The target is a fluoroacetyl-CoA-specific thioesterase-like domain-containing protein from Bacillota.

Target sequence: MATATMLDVGQFVTPGMSEIVQKTVEKKHTGYSYGGGAMEDLLATPAYVDLMMRAAIQTVDPKLPKGYITVGRSMEFTHEAPTGTGMSVSIQAKVTEVKGNRIMFEIIASDELGEIGNGRHERVVVFRDEWAKKVQERLKPVQRIDIK

Starting minibinder sequence: DDDDFDDGYEELFSLETDDFELVVYINPETGKFRFRLTWDFDGLDFDSASKAFNRFLADAIDDIAFGEKDLSVDEKRDLFEDYYDEYKDDFDN

The two are predicted to dock like this:
Amino acid sequence: MATATMLDVGQFVTPGMSEIVQKTVEKKHTGYSYGGGAMEDLLATPAYVDLMMRAAIQTVDPKLPKGYITVGRSMEFTHEAPTGTGMSVSIQAKVTEVKGNRIMFEIIASDELGEIGNGRHERVVVFRDEWAKKVQERLKPVQRIDIK
Amino acid sequence: DDDDFDDGYEELFSLETDDFELVVYINPETGKFRFRLTWDFDGLDFDSASKAFNRFLADAIDDIAFGEKDLSVDEKRDLFEDYYDEYKDDFDN
Repeated sequence: MATATMLDVGQFVTPGMSEIVQKTVEKKHTGYSYGGGAMEDLLATPAYVDLMMRAAIQTVDPKLPKGYITVGRSMEFTHEAPTGTGMSVSIQAKVTEVKGNRIMFEIIASDELGEIGNGRHERVVVFRDEWAKKVQERLKPVQRIDIK
Repeated sequence: DDDDFDDGYEELFSLETDDFELVVYINPETGKFRFRLTWDFDGLDFDSASKAFNRFLADAIDDIAFGEKDLSVDEKRDLFEDYYDEYKDDFDN
């Protein structure tokens, strides 16, 4: 396993790498699940952003050495058309730049009627064990007070 | 990097919590929106610890961006502010 302190991400991830995630919109992706009133049957923006992140993860995380993952840092996006339950969403993420442990993506989202939005996304390569420690440190007060 | 949002877009609304920042941009000529989300805690803060924020995104964006109404820029800003006021007390876990 590569050491936790120095991974040359550019050996594993290069500009132009791309994957597509296709997902049928289900009730769990809609305003019904997120509490949106009149928009109960439409793909909710938080679920849409999650799908964009999943496409980026699928593009790069399988290529990284064991023990390494990416975590999100930022998402710049548009969401310009509604997509209904039962429709298919297709999201393509493409690596545009690698700077140290940072990976930049361009993302294009479409449904059966055309493009519904786009995004620029930044992810950071981290070592899973180190990341898990950070998460645990953040959660300590909640775990000690509210055990659920 | 920020230059990608300079093609006629201007800031409409922003909010910042301990964990993240949201900036909403609008093109006043087209009425189209762009959004920027930034996390302070790398990755997953967007998940369960941000349920109120996810509800805010779903409600505000659906109502303002996909709503059938032709609202002015000022009215759209007022709606984002109203939604923020409704949910802001719940943003910080």

All structures, and all judgments of how a change affects binding, come from computation rather than measurement.

The first variant changes binder Phe66 to Tyr and Glu68 to Tyr. Phe66, on the second helix, rests against target His79, Glu80, Ala81 and Pro82, while Glu68, in a loop, has no lasting contact. The variant ranks worse than the starting design, which remains the running best. Tyr66 only grazes that target stretch and Tyr68 finds no partner, so the added hydroxyl at 66 may keep the ring from seating.

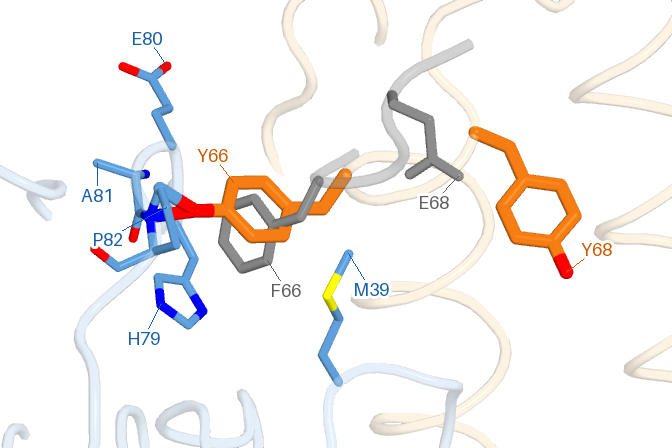
Phe66 to Tyr and Glu68 to Tyr are shown near target Met39 and His79 to Pro82, with old side chains gray, new ones orange and target residues blue. The close-ups each come from a single predicted structure, whose polar contacts are dashed; some don't hold up in repeat predictions, and the text doesn't count them.

Next, binder Arg36 goes to His and Phe66 to Lys. Arg36, on the third strand, forms a salt bridge with target Glu76, and Phe66 covers target His79 to Pro82. This pair comes out behind in the prediction. His36 still touches Glu76 but without the salt bridge, and Lys66 reaches only His79. Either the lost charge pairing or the lost ring surface could be responsible.

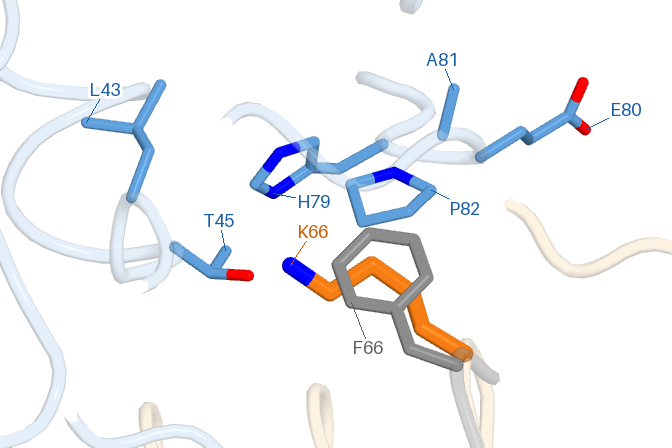
Phe66 to Lys is shown with target Leu43, Thr45 and His79 to Pro82.

Another variant changes binder Ala58 to Lys and Glu68 to Leu. Ala58, on the second helix, sits against target Pro46, and Glu68 has no regular partner. The changes are predicted to diminish binding. Lys58 contacts target Gly36 instead of Pro46, and Leu68 stays unengaged. The spot beside Pro46 probably suits a small side chain, and a new salt bridge from binder Lys32 to target Glu80 does not compensate.

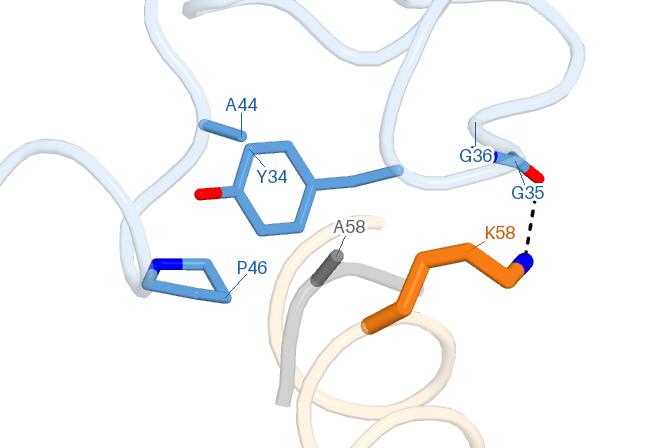
Ala58 to Lys is shown with target Tyr34, Gly35, Gly36, Ala44 and Pro46.

Binder Phe41 to Asp is tested with Leu57 to Tyr. Phe41 extends from a loop onto target Trp131, Lys134, Val135 and Arg138, all helical, and Leu57 lies on target Pro46. The variant ranks far worse. Asp41 merely brushes Trp131, Tyr57 has no stable contact, and binder Leu37, Arg55 and Asp62 also lose packing. A short carboxylate is a poor substitute for a nonpolar ring, and tyrosine may be too bulky at 57, but the two effects cannot be separated.

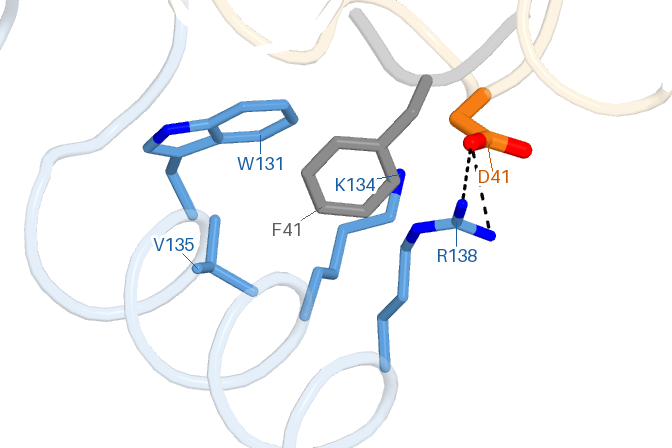
Phe41 to Asp is shown with target Trp131, Lys134, Val135 and Arg138.

The next changes are binder Asp45 to Gln and Ile61 to His. Asp45 is a loop residue with no persistent contact, and Ile61, on the second helix, leans on target Thr45. The ranking is about the same, and neither change is kept. Gln45 remains free, while His61 hydrogen bonds to target Thr45 and the backbone of target His79, which it also lies against. These polar contacts may simply offset the nonpolar one they replace.

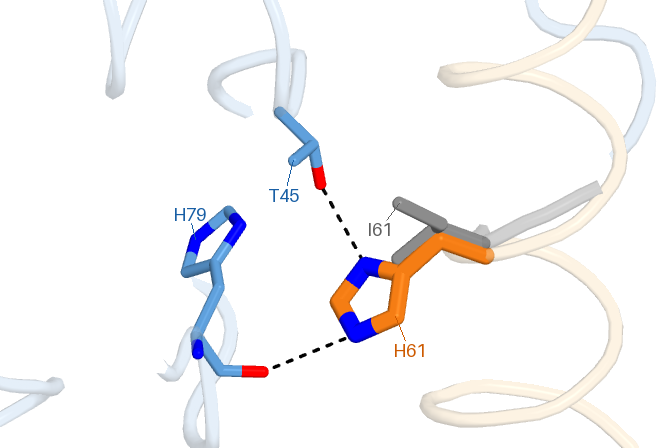
Ile61 to His is shown with target Thr45 and His79.

Binder Ile61, next to target Thr45, then goes to Asn, and Phe66, over target His79 to Pro82, goes to Leu. Together they are predicted to destabilize the complex substantially. Asn61 hydrogen bonds to the side chain and backbone of Thr45, but Leu66 leaves its site and only skims target Met39. The binder shifts, and its Arg55 and Ala58 lose packing. Because 61 tolerates a polar histidine, loss of the phenyl ring is the likelier cause, though Asn61 may contribute.

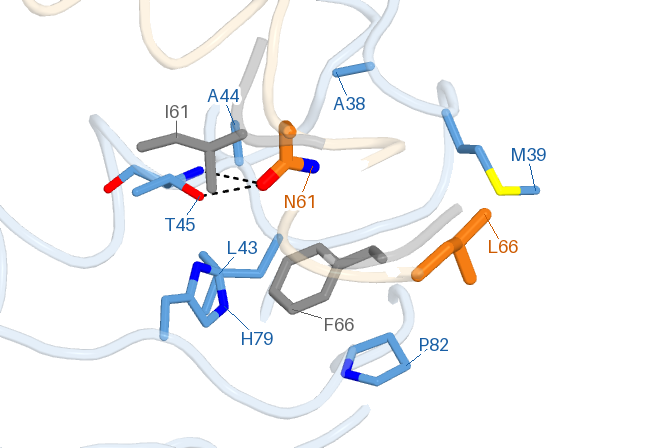
Phe66 to Leu and Ile61 to Asn are shown with target Met39, Thr45, His79 and Pro82.

The following variant changes binder Phe35 to Tyr and Asp42 to Pro. Phe35, on the third strand, pairs its backbone with target Phe77 and packs against that residue. Asp42, in a loop, lightly touches target Val71, Gly72, Trp131 and Lys134. The variant comes out ahead in the prediction and becomes the running best, carrying both changes forward. Tyr35 keeps the same contacts, whereas Pro42 rests on Trp131 and hydrogen bonds to it through the binder backbone. Proline plausibly stiffens the loop while offering a nonpolar face to the indole.

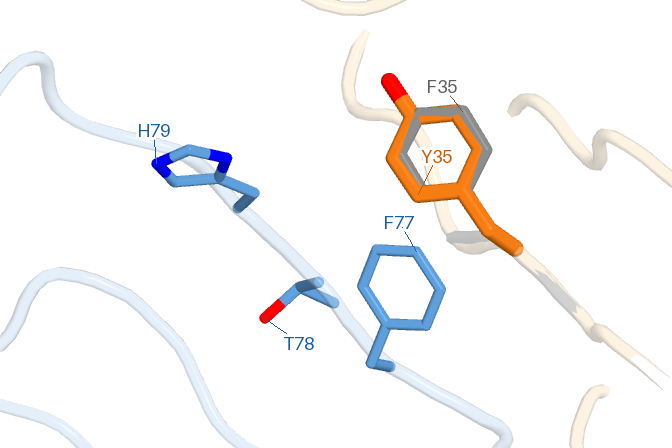
Phe35 to Tyr is shown with target Phe77, Thr78 and His79.

On this design, binder Tyr35 goes to Ile and Gly43 to Phe. Tyr35 pairs with target Phe77, and Gly43, in the loop, forms a backbone hydrogen bond with target Gly72. The result ranks worse. Ile35 preserves the contacts with Phe77, but Phe43 loses the hydrogen bond and gains nothing in return. A bulky ring may displace the loop from the target strand, although a cost from Ile35 cannot be excluded.

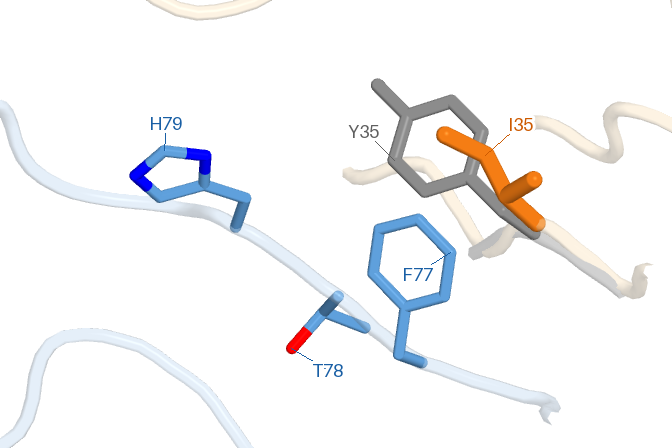
Tyr35 to Ile is shown with target Phe77, Thr78 and His79.

Binder Arg34 to Lys is combined with Arg55 to Gln. Arg34, on the third strand, lies against target Thr78, and Arg55, on the second helix, touches target Gly35 and hydrogen bonds to its backbone. Predicted binding is essentially unchanged, so the running best stands. Lys34 contacts both Thr78 and target Glu76, while Gln55 gives up Gly35 and only grazes target Tyr34. Neither arginine appears essential.

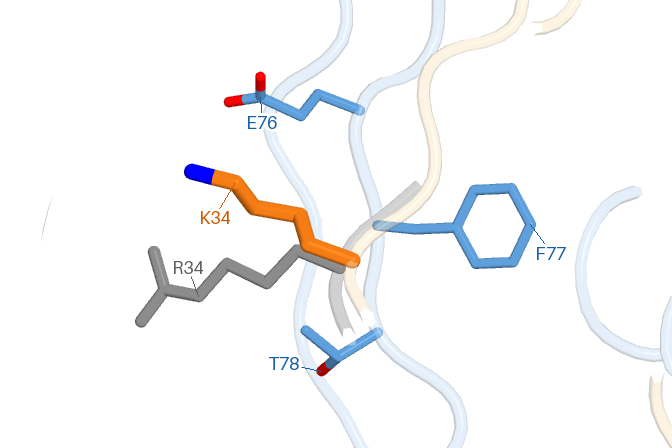
Arg34 to Lys is shown with target Glu76, Phe77 and Thr78.

The next variant changes binder Asp4 to Glu and returns Tyr35 to Phe. Asp4, on the first helix, forms a salt bridge with target Arg120, and Tyr35 pairs with target Phe77. It ranks level with the running best and is not adopted. Glu4 loses the salt bridge, and Phe35 keeps the Phe77 contacts. Both that bridge and the tyrosine hydroxyl seem dispensable, which points to Pro42 as the main source of the earlier gain.

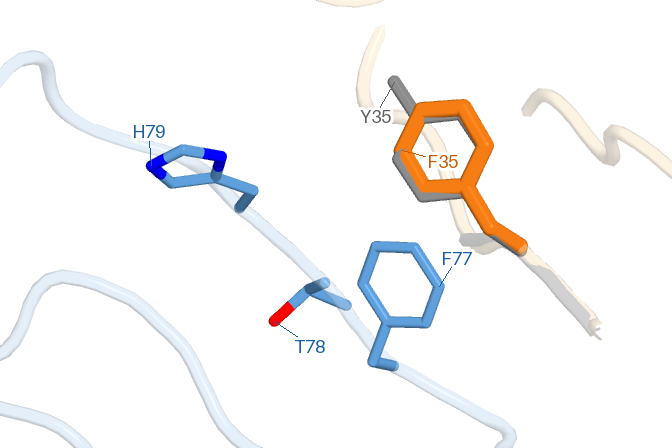
Tyr35 to Phe is shown with target Phe77, Thr78 and His79.

On the binder's second helix, Asn54 goes to Leu and Leu57 to Met. Asn54 rests on target Tyr34, and Leu57 on target Pro46. The pair is predicted to boost binding, and both changes enter the new running best. Leu54 and Met57 keep those same partners, so the contacts alone do not explain the gain. Leucine may suit the aromatic face of Tyr34 better than an amide does, and flexible methionine may fit more closely around Pro46.

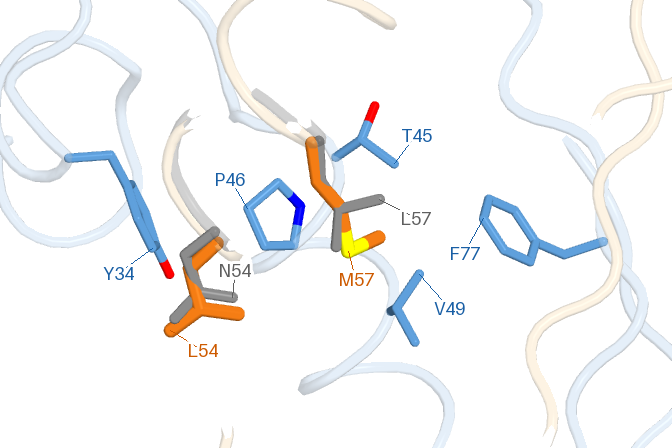
Leu57 to Met and Asn54 to Leu are shown with target Tyr34, Thr45, Pro46, Val49 and Phe77.

Binder Gly43 to Asp is then paired with Gly67 to Asn, both in loops. In the running best, Gly43 only brushes target Val71, Gly72 and Trp131, and Gly67 brushes target Met39. The prediction shows no clear difference, and the changes are dropped. Asp43 lies against Val71 and hydrogen bonds to the Gly72 backbone, while Asn67 skims target Ala38 and Met39. Both sites apparently have room for a small polar side chain.

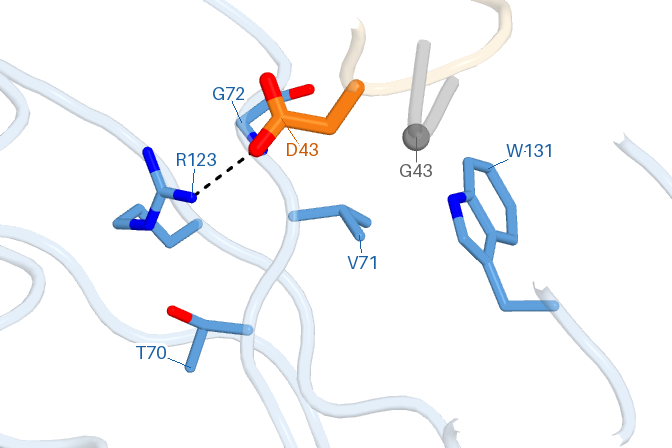
Gly43 to Asp is shown with target Thr70, Val71, Gly72, Arg123 and Trp131.

Another variant combines binder Gly43 to Asp with Ile26 to Val. Gly43 lies loosely by target Val71, Gly72 and Trp131, and Ile26, on the second strand, has no regular target contact. The ranking holds steady, leaving the running best in place. Asp43 here pairs backbone to backbone with Gly72, and Val26 stays out of the interface. That hydrogen bond seems to add little by itself.

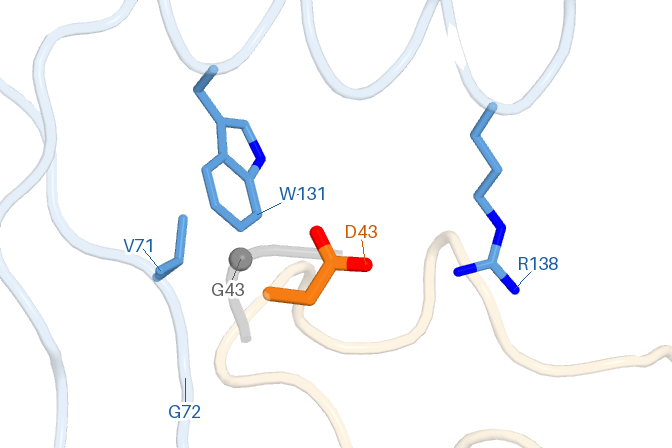
Gly43 to Asp is shown with target Val71, Gly72, Trp131 and Arg138.

Binder Gly43 to Asp is also tested with Asp40 to Leu. Asp40 has no lasting contact and shares its loop with Gly43, which grazes target Val71, Gly72 and Trp131. The complex is predicted to be about as stable as before, and neither change is retained. Leu40 finds no partner, and Asp43 touches the target as lightly as glycine does. Its shifting contacts across variants suggest that it is tolerated without being anchored.

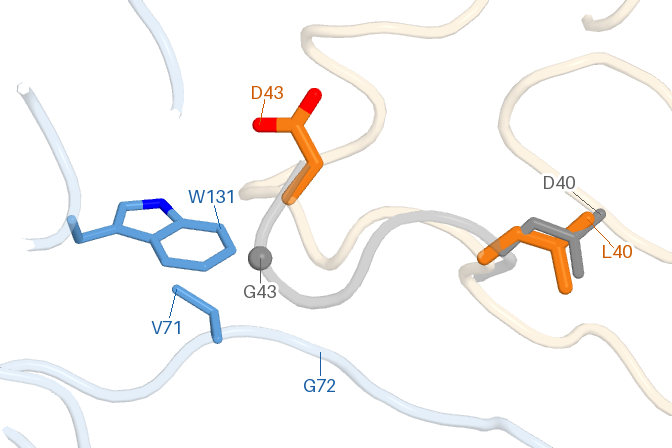
Gly43 to Asp and Asp40 to Leu are shown with target Val71, Gly72 and Trp131.

Binder Asp4 next goes to Ser and Arg55 to Met. Asp4 now has only glancing contact with target Glu76 and Arg120, while Arg55 lies on target Gly35 and Gly36 and hydrogen bonds to the Gly35 backbone. The variant ties with the running best and is set aside. Ser4 has no stable contact, and Met55 touches Gly35 without the hydrogen bond. As before, the charges at these positions appear to matter little.

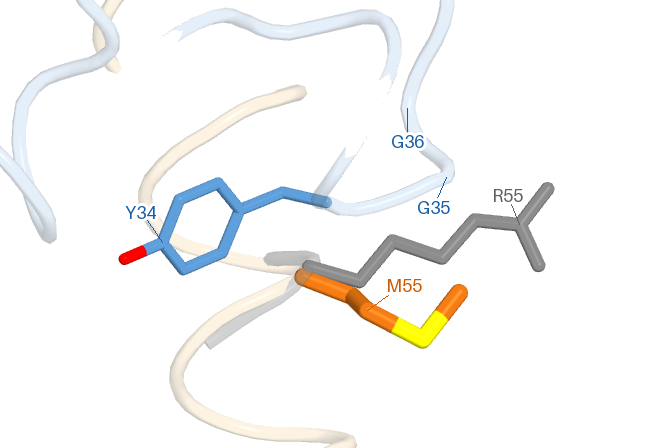
Arg55 to Met is shown with target Tyr34, Gly35 and Gly36.

Binder Leu54 to Asp is introduced with Asp62 to Glu, both on the second helix. Leu54 rests on target Tyr34, and Asp62 lies against target Met39 while hydrogen bonding to the side chain and backbone of target Thr45. The changes are predicted to diminish binding. Asp54 touches Tyr34 and target Pro46, placing a charge on a largely nonpolar surface. Glu62 trades the Thr45 bonds for one to the Met39 backbone, and binder Phe66 loses target Pro82. The charge at 54 and the extra length at 62 are both plausible causes.

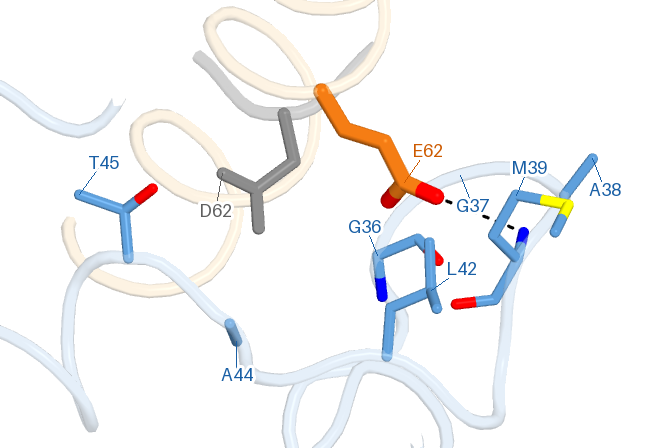
Asp62 to Glu is shown with target Gly36 to Met39, Leu42, Ala44 and Thr45.

A further variant changes binder Tyr35 to Leu and Asp62 to Gln. Tyr35 pairs with target Phe77, and Asp62 contacts target Met39 and hydrogen bonds to target Thr45. It comes out behind in the prediction. Leu35 keeps the Phe77 contacts, whereas Gln62 retains Met39 but, like glutamate, loses the Thr45 bonds. Aspartate's shorter reach probably fits this site, although losing the aromatic ring at 35 may also count.

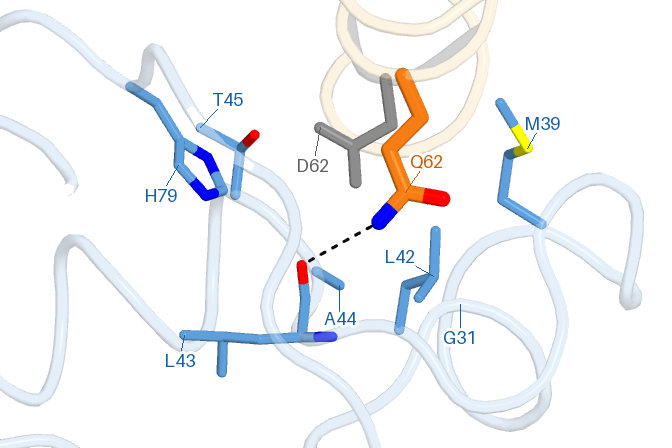
Asp62 to Gln is shown with target Met39, Leu42 to Thr45 and His79.

The best design overall carries Phe35 to Tyr, Asp42 to Pro, Asn54 to Leu and Leu57 to Met. It ranks far better than the starting design, and its interface is predicted with confidence.

Final sequence: DDDDFDDGYEELFSLETDDFELVVYINPETGKFRYRLTWDFPGLDFDSASKAFLRFMADAIDDIAFGEKDLSVDEKRDLFEDYYDEYKDDFDN

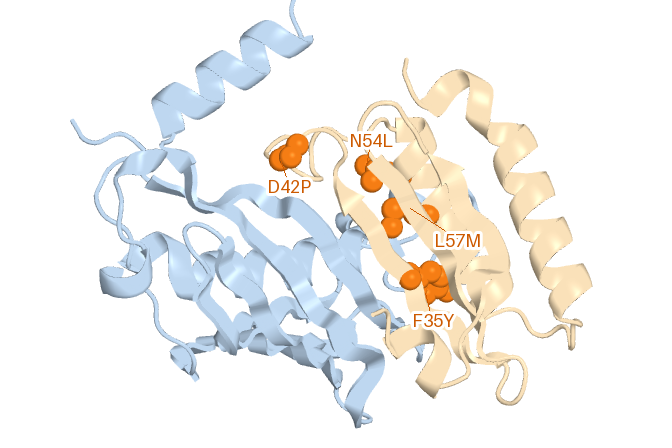
The final complex is shown with the target in pale blue, the binder in pale orange and the side chains that differ from the start as orange spheres.

For this target, the predictions favor a binder strand that pairs with an exposed target strand, with binder Tyr35, Leu37 and Trp39 bonding through their backbones to target Phe77, Met75 and Arg73. Position 35 does best in variants with Phe or Tyr. Binder Arg36 supplies a salt bridge to target Glu76, and binder Trp39 and Phe46, both untested, cover target Met53. In the loop, the favored pairing is an aromatic residue at 41 and proline at 42 against target Trp131.

Along the second helix, the predictions favor nonpolar Leu54 and Met57 and a small Ala58 over target Tyr34 and Pro46, a short Asp62 bonded to target Thr45, and Phe66 over target His79 to Pro82. Binder positions 4, 34 and 55 appear permissive, and 61 accepts Ile or His. Because every change is tested in a pair, the cautions are inferences: avoid charge at 41 and 54, large rings at 43 and 57, longer side chains at 58 and 62, and replacement of Phe66, even by tyrosine.